# Reading a nanobody interface on MotB

The surface this nanobody covers is mostly helical, with exposed aliphatic and aromatic side chains set among charged ones. It belongs to the flagellar motor protein MotB from Bacteroidota, and the sequence used may be just one domain of that protein.

Target sequence: MQDTKLLFFFFLTGSMFTLQAQKMNAPSSQADKPIDIIKVYEMVVAEGYESSQIFETLATENFYLSNFEEAKKWFEKLFALNPNPEPLAYYRYAKSLEALKDLEKANQYLALYNSKLNK

Starting nanobody: QVQLVESGGGLVQAGGSLRLSCGASGTISSLYWVGWYRQASGKQRELVASITFHGFTYYADSVKGRFTISRDNAKNTVYLQMNSLKPEDTAVYYCKAAVPRDGIEYDYWGQGTQVTVSS

The two are predicted to dock like this:
């Protein structure tokens, strides 16, 4: 697992570690330019790094952006790596499927969400 | 309970600028997703901009390049900077926030703030 702690620490602190990983959001003339965490995580995954936290973050951010095909992709990678993520992952996956018109699978995962919500 | 309060609306000449704020009070939970909606008289409410917890943004085509959404997570506040305002931007502007808590996602709406752009 490459640099999960570094990327996670960078994200949590919002600090200079992206600058030390080079080229990530360090343009010369723009102070305060926001870090594009989706692009950073996608680069890390493209280099072969797998983390349930990274997949969950990518899925959740894309879900809230209404990028439902992308959200579906990342939720499926999340479930393949972590068979029992937080209950809201099931809910957001189901709603992504609903938006993509896969209503049968959406209802299946909504039922799973409700079962996990009760504990 | 989370309570959302919009501010910063008002009357402005075409070409002018306004900055809206959406502040959360009550519960300490972070605002995970915040969207600004607007509703012109006789029209349906439409999403014009949104921002995720990690700062990813969406803009409707009608406002791209003129509106900028930003957030200050320490203050639980989201801002909508509206530049180059047009009479067509006249509407009541509402903020909506998704607040996850104990495996449940709660949605909250603000009361709205009027924006009027005169010719």
């Amino acid at each position: 697992m490459q640099d999960t702690k570094l990327l996670f620490f960078f994200f949590l602190t919002g600090s200079m570690f992206t600058l030390q990983a080079q080229k990530m959001n360090a343009p010369s003339s723009q102070a305060d330019k926001p870090i594009d965490i989706i692009k950073v995580y996608e680069m890390v995954v493209a280099e072969g790094y797998e983390s349930s936290q990274i997949f969950e973050t990518l899925a959740t951010e894309n879900f809230y952006l209404s990028n439902f095909e992308e959200a579906k992709k990342w939720f499926e990678k999340l479930f393949a790596l972590n068979p029992n993520p937080e209950p809201l992952a099931y809910y957001r996956y189901a709603k992504s499927l609903e938006a993509l018109k896969d209503l049968e699978k959406a209802n299946q995962y909504l039922a799973l969400y409700n079962s996990k919500l009760n504990k | 309970q989370v309570q959302l309060v919009e501010s910063g609306g008002g009357l402005v000449q075409a070409g002018g600028s306004l900055r809206l704020s959406c502040g959360a009070s009550g519960t300490i939970s972070s605002l995970y997703w915040v969207g600004w909606y607007r509703q012109a008289s006789g029209k349906q409410r439409e999403l014009v901009a949104s921002i995720t917890f990690h700062g990813f943004t969406y803009y409707a085509d009608s406002v791209k390049g003129r509106f900028t959404i930003s957030r200050d997570n320490a203050k639980n506040t989201v801002y909508l900077q509206m530049n180059s305002l047009k009479p067509e931007d006249t509407a009541v502007y509402y903020c909506k926030a998704a607040v996850p808590r104990d495996g449940i996602e709660y949605d909250y709406w603000g009361q709205g703030t009027q924006v009027t752009v005169s010719s």

Residues are numbered sequentially along each chain, without an antibody numbering scheme. Every structure and every effect on binding described here is computed, and none is measured.

At the start, the binder's CDR1 lies against target T60 and Y64. CDR2 covers target D36, I37, I38, E61 and L65, while CDR3 reaches Y64, R92, Y113 and L117. Each variant is made from the best design so far, called the working design, and compared with it.

## 1. G103→S

Binder G103, in CDR3, hydrogen-bonds through its backbone to target Y113. Replacing it with serine is predicted to diminish binding sharply, and the working design stays as it is. No reliable pose emerges for the variant. Glycine fits tight spaces and allows backbone angles that other residues resist, and the loop may need either property here.

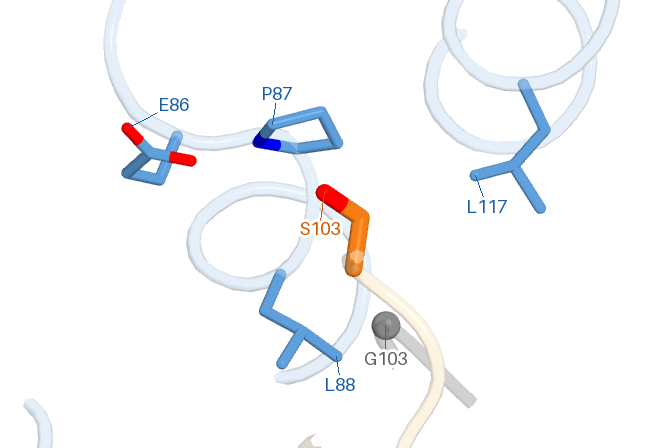
G103→S near target E86, P87, L88 and L117, with the old side chain in gray, the new one in orange and target residues in blue. Only one of the repeated predictions is pictured each time, with dashes for its possible hydrogen bonds; a bond that most other predictions lack is treated as absent in the text.

## 2. E105→P

In CDR3, binder E105 forms a salt bridge with target R92, and both hydrogen-bonds to and rests against target Y64. With proline here, predicted binding falls steeply, so glutamate stays. The variant cannot be placed with confidence. Proline has no carboxylate to serve either partner, and its ring may also distort the loop.

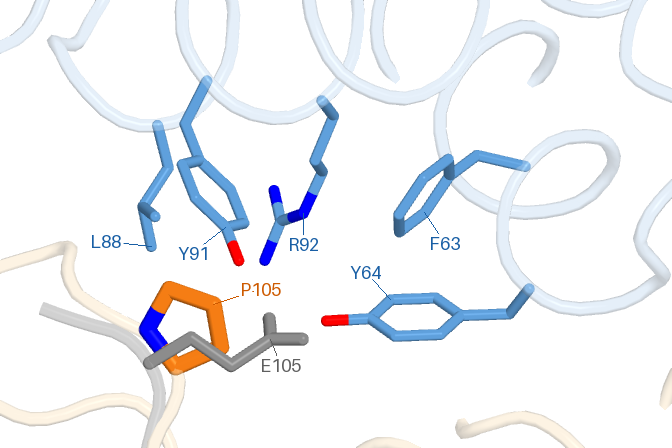
E105→P, overlaid on the earlier design's pose, with target Y64, L88 and R92.

## 3. H54→M

Binder H54, in CDR2, lies against target I37 and E61. Methionine in its place is predicted to diminish binding and is not kept. The resulting pose is too uncertain to read contacts from. One possibility is that a flexible chain sits less securely here than a flat ring does.

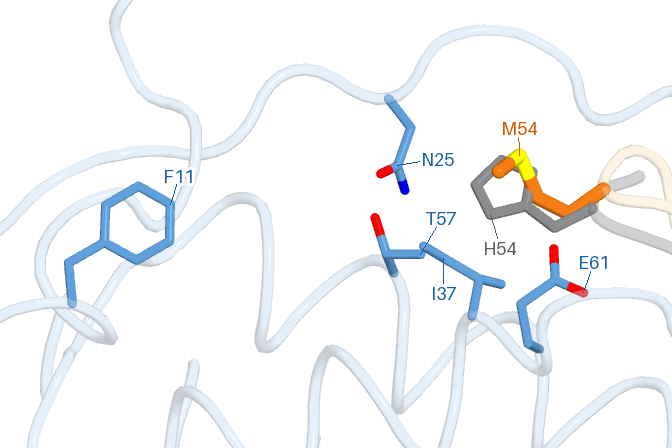
H54→M beside target I37, T57 and E61.

## 4. I104→L

Binder I104, in CDR3, leans on target L117, and leucine is its isomer with the branch moved one carbon outward. The replacement is predicted to diminish binding greatly, and isoleucine remains. No dependable pose is found. Since size and hydrophobicity hardly change, shape may matter, but there are no contacts to confirm this.

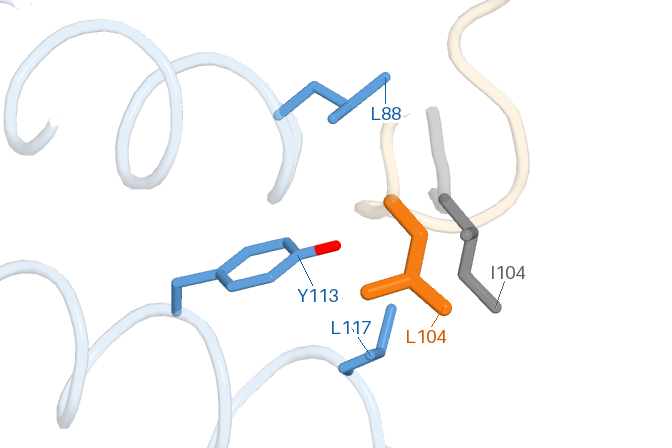
I104→L, overlaid on the earlier design's pose, with target L88, Y113 and L117.

## 5. I104→R

The same binder isoleucine, next to target L117, now becomes a long, positively charged arginine. Predicted binding is essentially unchanged, and the working design keeps I104. Arginine still touches L117, plausibly through the hydrocarbon part of its side chain, with the charged tip free to face water.

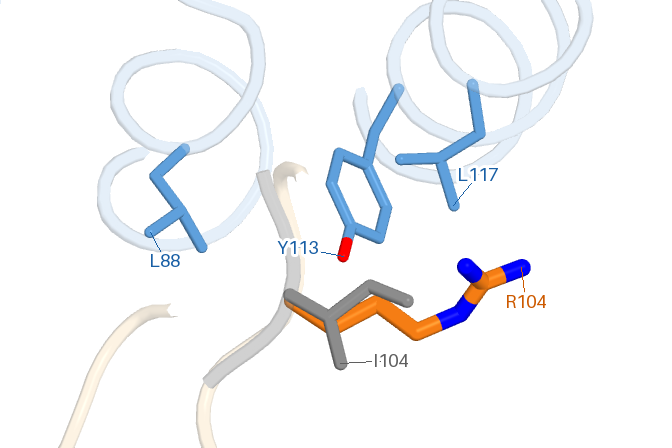
I104→R among target L88, Y113 and L117.

## 6. G103→A

Alanine adds just a methyl group to binder G103, whose backbone bonds to target Y113. A large loss of binding is predicted, so glycine is retained. As with serine, the complex has no trustworthy pose. This suggests that serine's hydroxyl was not the main problem, and that even a minimal side chain crowds the site or strains the loop.

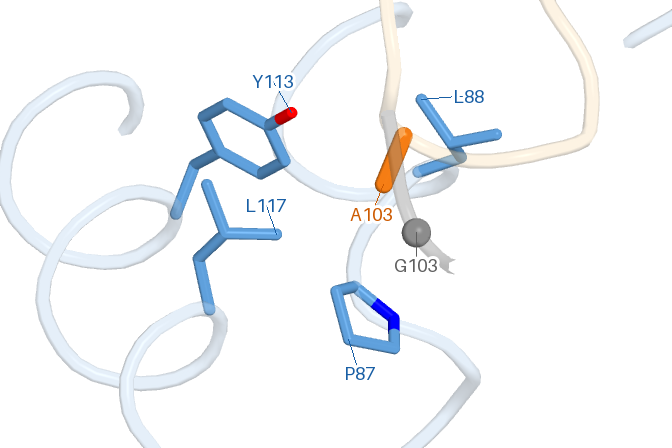
G103→A, overlaid on the earlier design's pose, with target P87, L88, Y113 and L117.

## 7. Y58→K

Binder Y58, in CDR2, has no consistent contact with the target. Lysine here is predicted to boost binding, and this variant becomes the working design. K58 hydrogen-bonds to the backbone of target L65 and also lies against that residue. Its flexible chain probably lets the amino group reach a carbonyl oxygen that the rigid tyrosine could not, extending the interface.

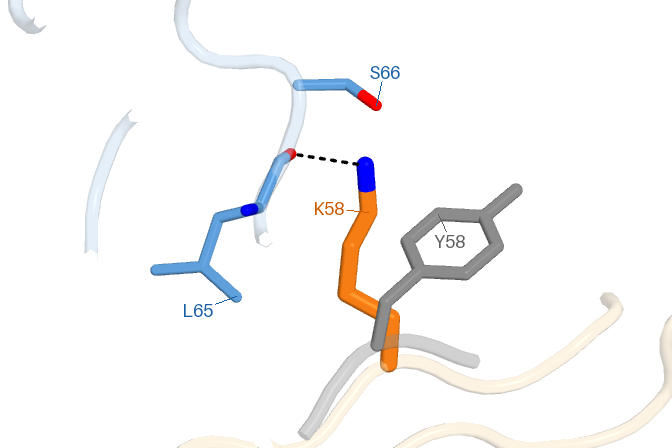
Y58→K next to target L65 and S66.

## 8. H54→F

In the working design, binder H54 touches target I37, T57 and E61, and its backbone hydrogen-bonds to E61. Changing it to phenylalanine is predicted to boost binding, so F54 is carried forward with K58.

The pose shifts, but the partners and the backbone bond stay the same, so the contacts alone do not explain the gain. A larger, less polar ring may cover I37 better and cost less to remove from water. Given the methionine result, ring shape seems to count as well as hydrophobicity.

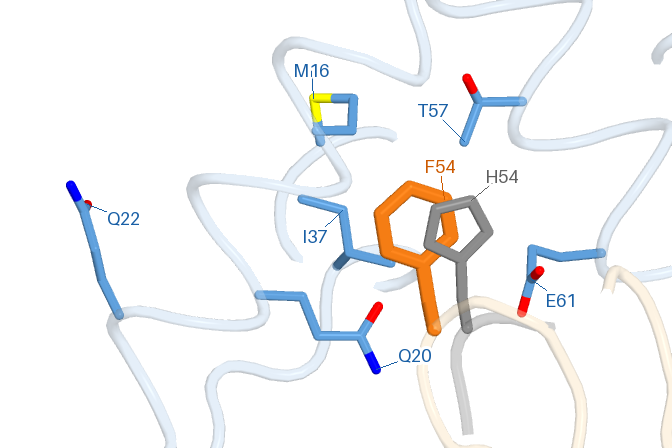
H54→F with target I37, T57 and E61.

## 9. E105→T

Threonine offers a short, neutral, polar side chain in place of binder E105, the partner of target Y64 and R92. It is predicted to diminish binding severely and is set aside. No convincing pose results. A hydroxyl can form hydrogen bonds, but this one probably lacks the reach, and it has no charge to pair with R92.

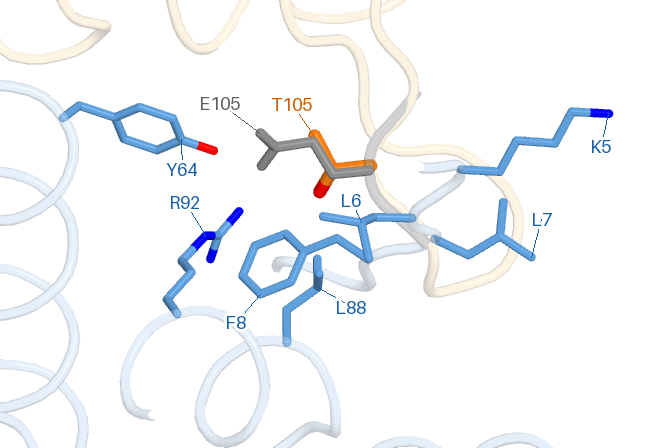
E105→T, overlaid on the earlier design's pose, with target Y64, L88 and R92.

## 10. Y32→L

Binder Y32, in CDR1, rests on target T60 and Y64. The leucine variant is predicted to bind more weakly, and tyrosine stays in the working design. L32 keeps the Y64 contact but loses T60, and the pose moves. The shorter, branched side chain may fit this surface less well, though the lost contact need not be the whole cause.

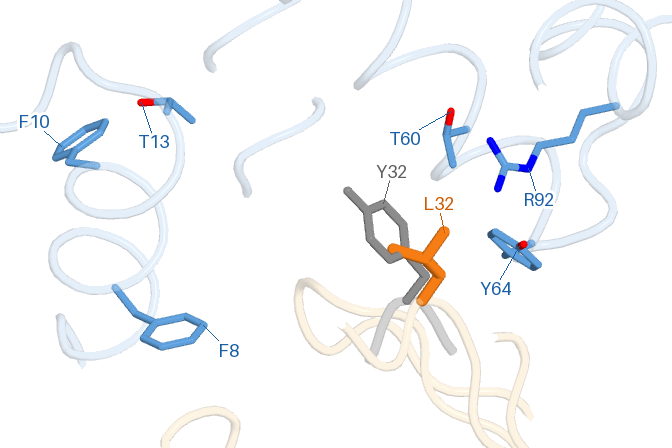
Y32→L near target T60, Y64 and R92.

## 11. P100→I

Binder P100, in CDR3, only grazes target L88 and R92. Isoleucine is predicted to diminish binding by a wide margin, so proline remains. I100 does settle against L88, in an altered pose, and that firmer contact does not account for the loss. Proline may matter mainly because it restrains the loop that presents binder G103 and E105.

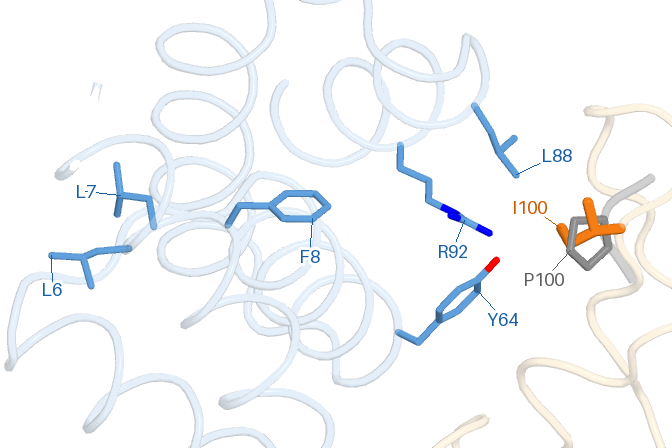
P100→I beside target Y64, L88 and R92.

## 12. F54→R and I104→E

Two binder residues acquire charges: F54, which touches target I37, T57 and E61, and I104, which touches target L117. Together the replacements are predicted to diminish binding, and neither is kept.

In the shifted pose, R54 retains its contact and backbone bond with E61 but leaves I37 and T57, and it makes no salt bridge. E104 still meets L117. Losing the ring's packing is a plausible cause, although the two replacements cannot be judged separately.

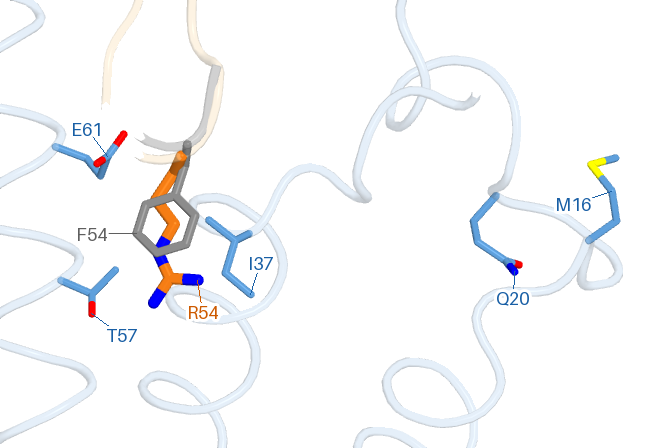
F54→R with target I37, T57 and E61.

## 13. E105→W

Binder E105, which links target Y64 and R92, is exchanged for a bulky tryptophan. Predicted binding drops dramatically, and the working design is unchanged. Again the pose is unresolved. An indole could in principle stack with tyrosine or arginine, but the similar results for three very different replacements point to what all of them lack, the carboxylate.

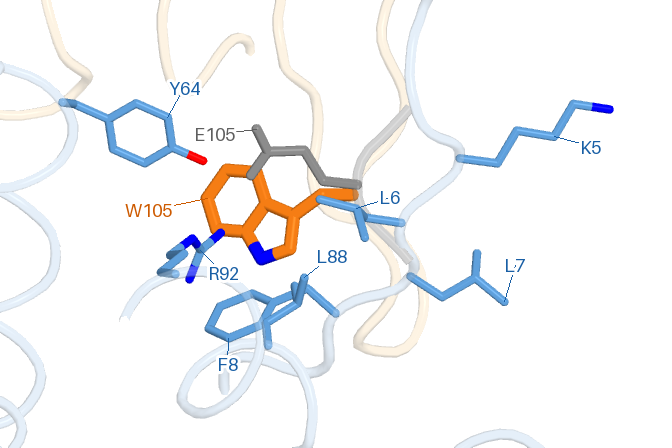
E105→W, overlaid on the earlier design's pose, with target Y64, L88 and R92.

## 14. Y32→M and F56→Y

Binder Y32 lies on target T60 and Y64, while binder F56, in CDR2, covers target D36, I37, I38 and L65. This pair of replacements is predicted to boost binding greatly, and both join the working design.

The pose adjusts. Y56 keeps the packing that phenylalanine had and adds hydrogen bonds to D36 and to the backbone of I37 and I38. Its hydroxyl can both donate and accept, which suits a spot where a loop aspartate leads into a helix. M32, like leucine earlier, touches only Y64, so the T60 contact appears dispensable in this setting. The new bonds make Y56 an appealing explanation, but neither replacement is tested alone.

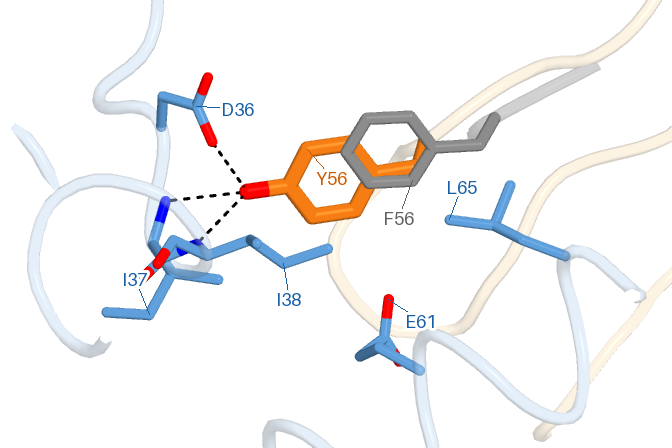
F56→Y with target D36, I37, I38, E61 and L65.

## 15. I104→L

Leucine is tried again for binder I104, against target L117, now in the updated working design. It is predicted to diminish binding, less drastically than before, and is not adopted. L104 still touches L117. The pose shifts, bringing binder F54 against target F17 and binder A98 against target Y64. These contacts do not explain the loss, and because arginine was tolerated, simple bulk is an unlikely cause.

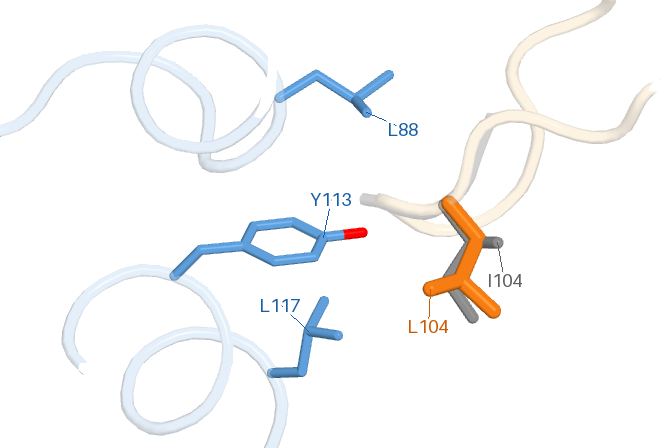
I104→L among target L88, Y113 and L117.

## 16. I104→V

Valine shortens binder I104, the neighbor of target L117, by one carbon. The predicted effect on binding is negligible, so isoleucine stays. V104 maintains the L117 contact, and binder A98 meets target Y64 as the pose moves. The extra carbon of isoleucine apparently contributes little.

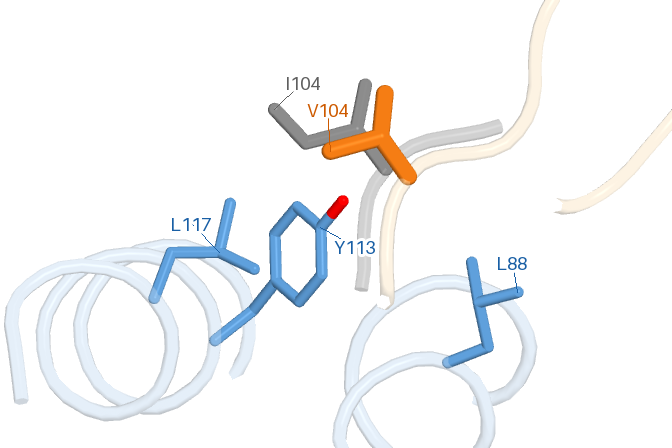
I104→V beside target L88, Y113 and L117.

## 17. Y56→F and G103→D

Binder Y56 packs against target D36, I37, I38 and L65 and hydrogen-bonds to the first three, while the backbone of binder G103 bonds to target Y113. Replacing both is predicted to diminish binding heavily, and the working design stands.

In a shifted pose, F56 keeps the packing but loses the hydrogen bonds. D103 preserves the Y113 bond and touches target P87, but its negative charge comes close to target E86. Both the lost bonds and the likely repulsion could contribute, so this variant does not isolate the value of the tyrosine hydroxyl.

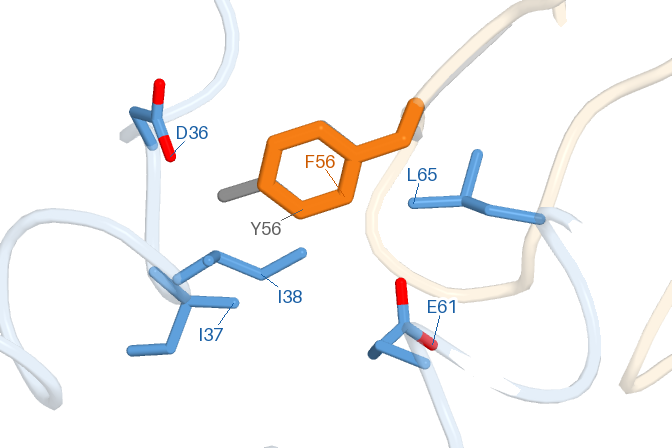
Y56→F with target D36, I37, I38, E61 and L65.

## What this target wants from a binder

The best design overall is variant 14, which carries Y32→M, H54→F, F56→Y and Y58→K. It is predicted to bind far more strongly than the starting nanobody, and its interface is modelled with confidence.

Final nanobody: QVQLVESGGGLVQAGGSLRLSCGASGTISSLMWVGWYRQASGKQRELVASITFFGYTKYADSVKGRFTISRDNAKNTVYLQMNSLKPEDTAVYYCKAAVPRDGIEYDYWGQGTQVTVSS

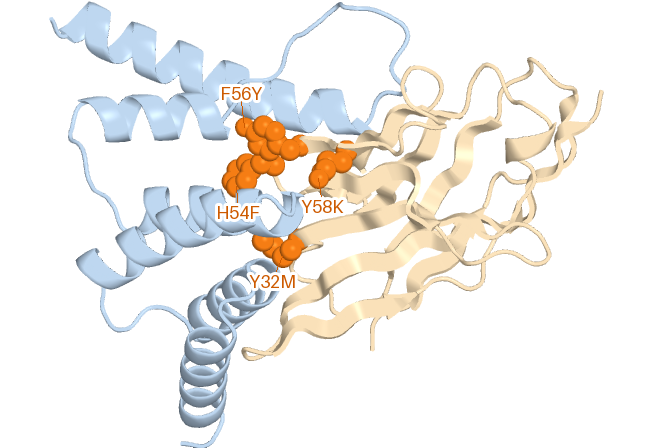
The whole final complex, with the target in pale blue, the binder in pale orange and the side chains that differ from the start as orange spheres.

In CDR2, the predictions favor phenylalanine at binder position 54, over target I37, T57 and E61, and lysine at 58 to reach the backbone of target L65. They also favor tyrosine at 56, packing and hydrogen-bonding around target D36, I37 and I38, together with methionine at 32 in CDR1, against target Y64. The evidence supports those last two as a pair. Binder W33 and T52 hydrogen-bond to the backbone of target Y64 and to target E61, respectively, but neither is varied.

In CDR3, the predictions favor keeping glutamate at 105 for target Y64 and R92, glycine at 103 for its backbone bond to target Y113, and proline at 100, perhaps for loop shape. Position 104, against target L117, is more permissive, with isoleucine, valine and arginine faring about equally.

The predictions argue against adding a side chain at binder position 103, removing the carboxylate at 105, placing leucine at 32 or 104, and using methionine at 54 or isoleucine at 100. They also caution against trusting a replacement because it looks conservative or adds a contact, since variants of both kinds are predicted to diminish binding here.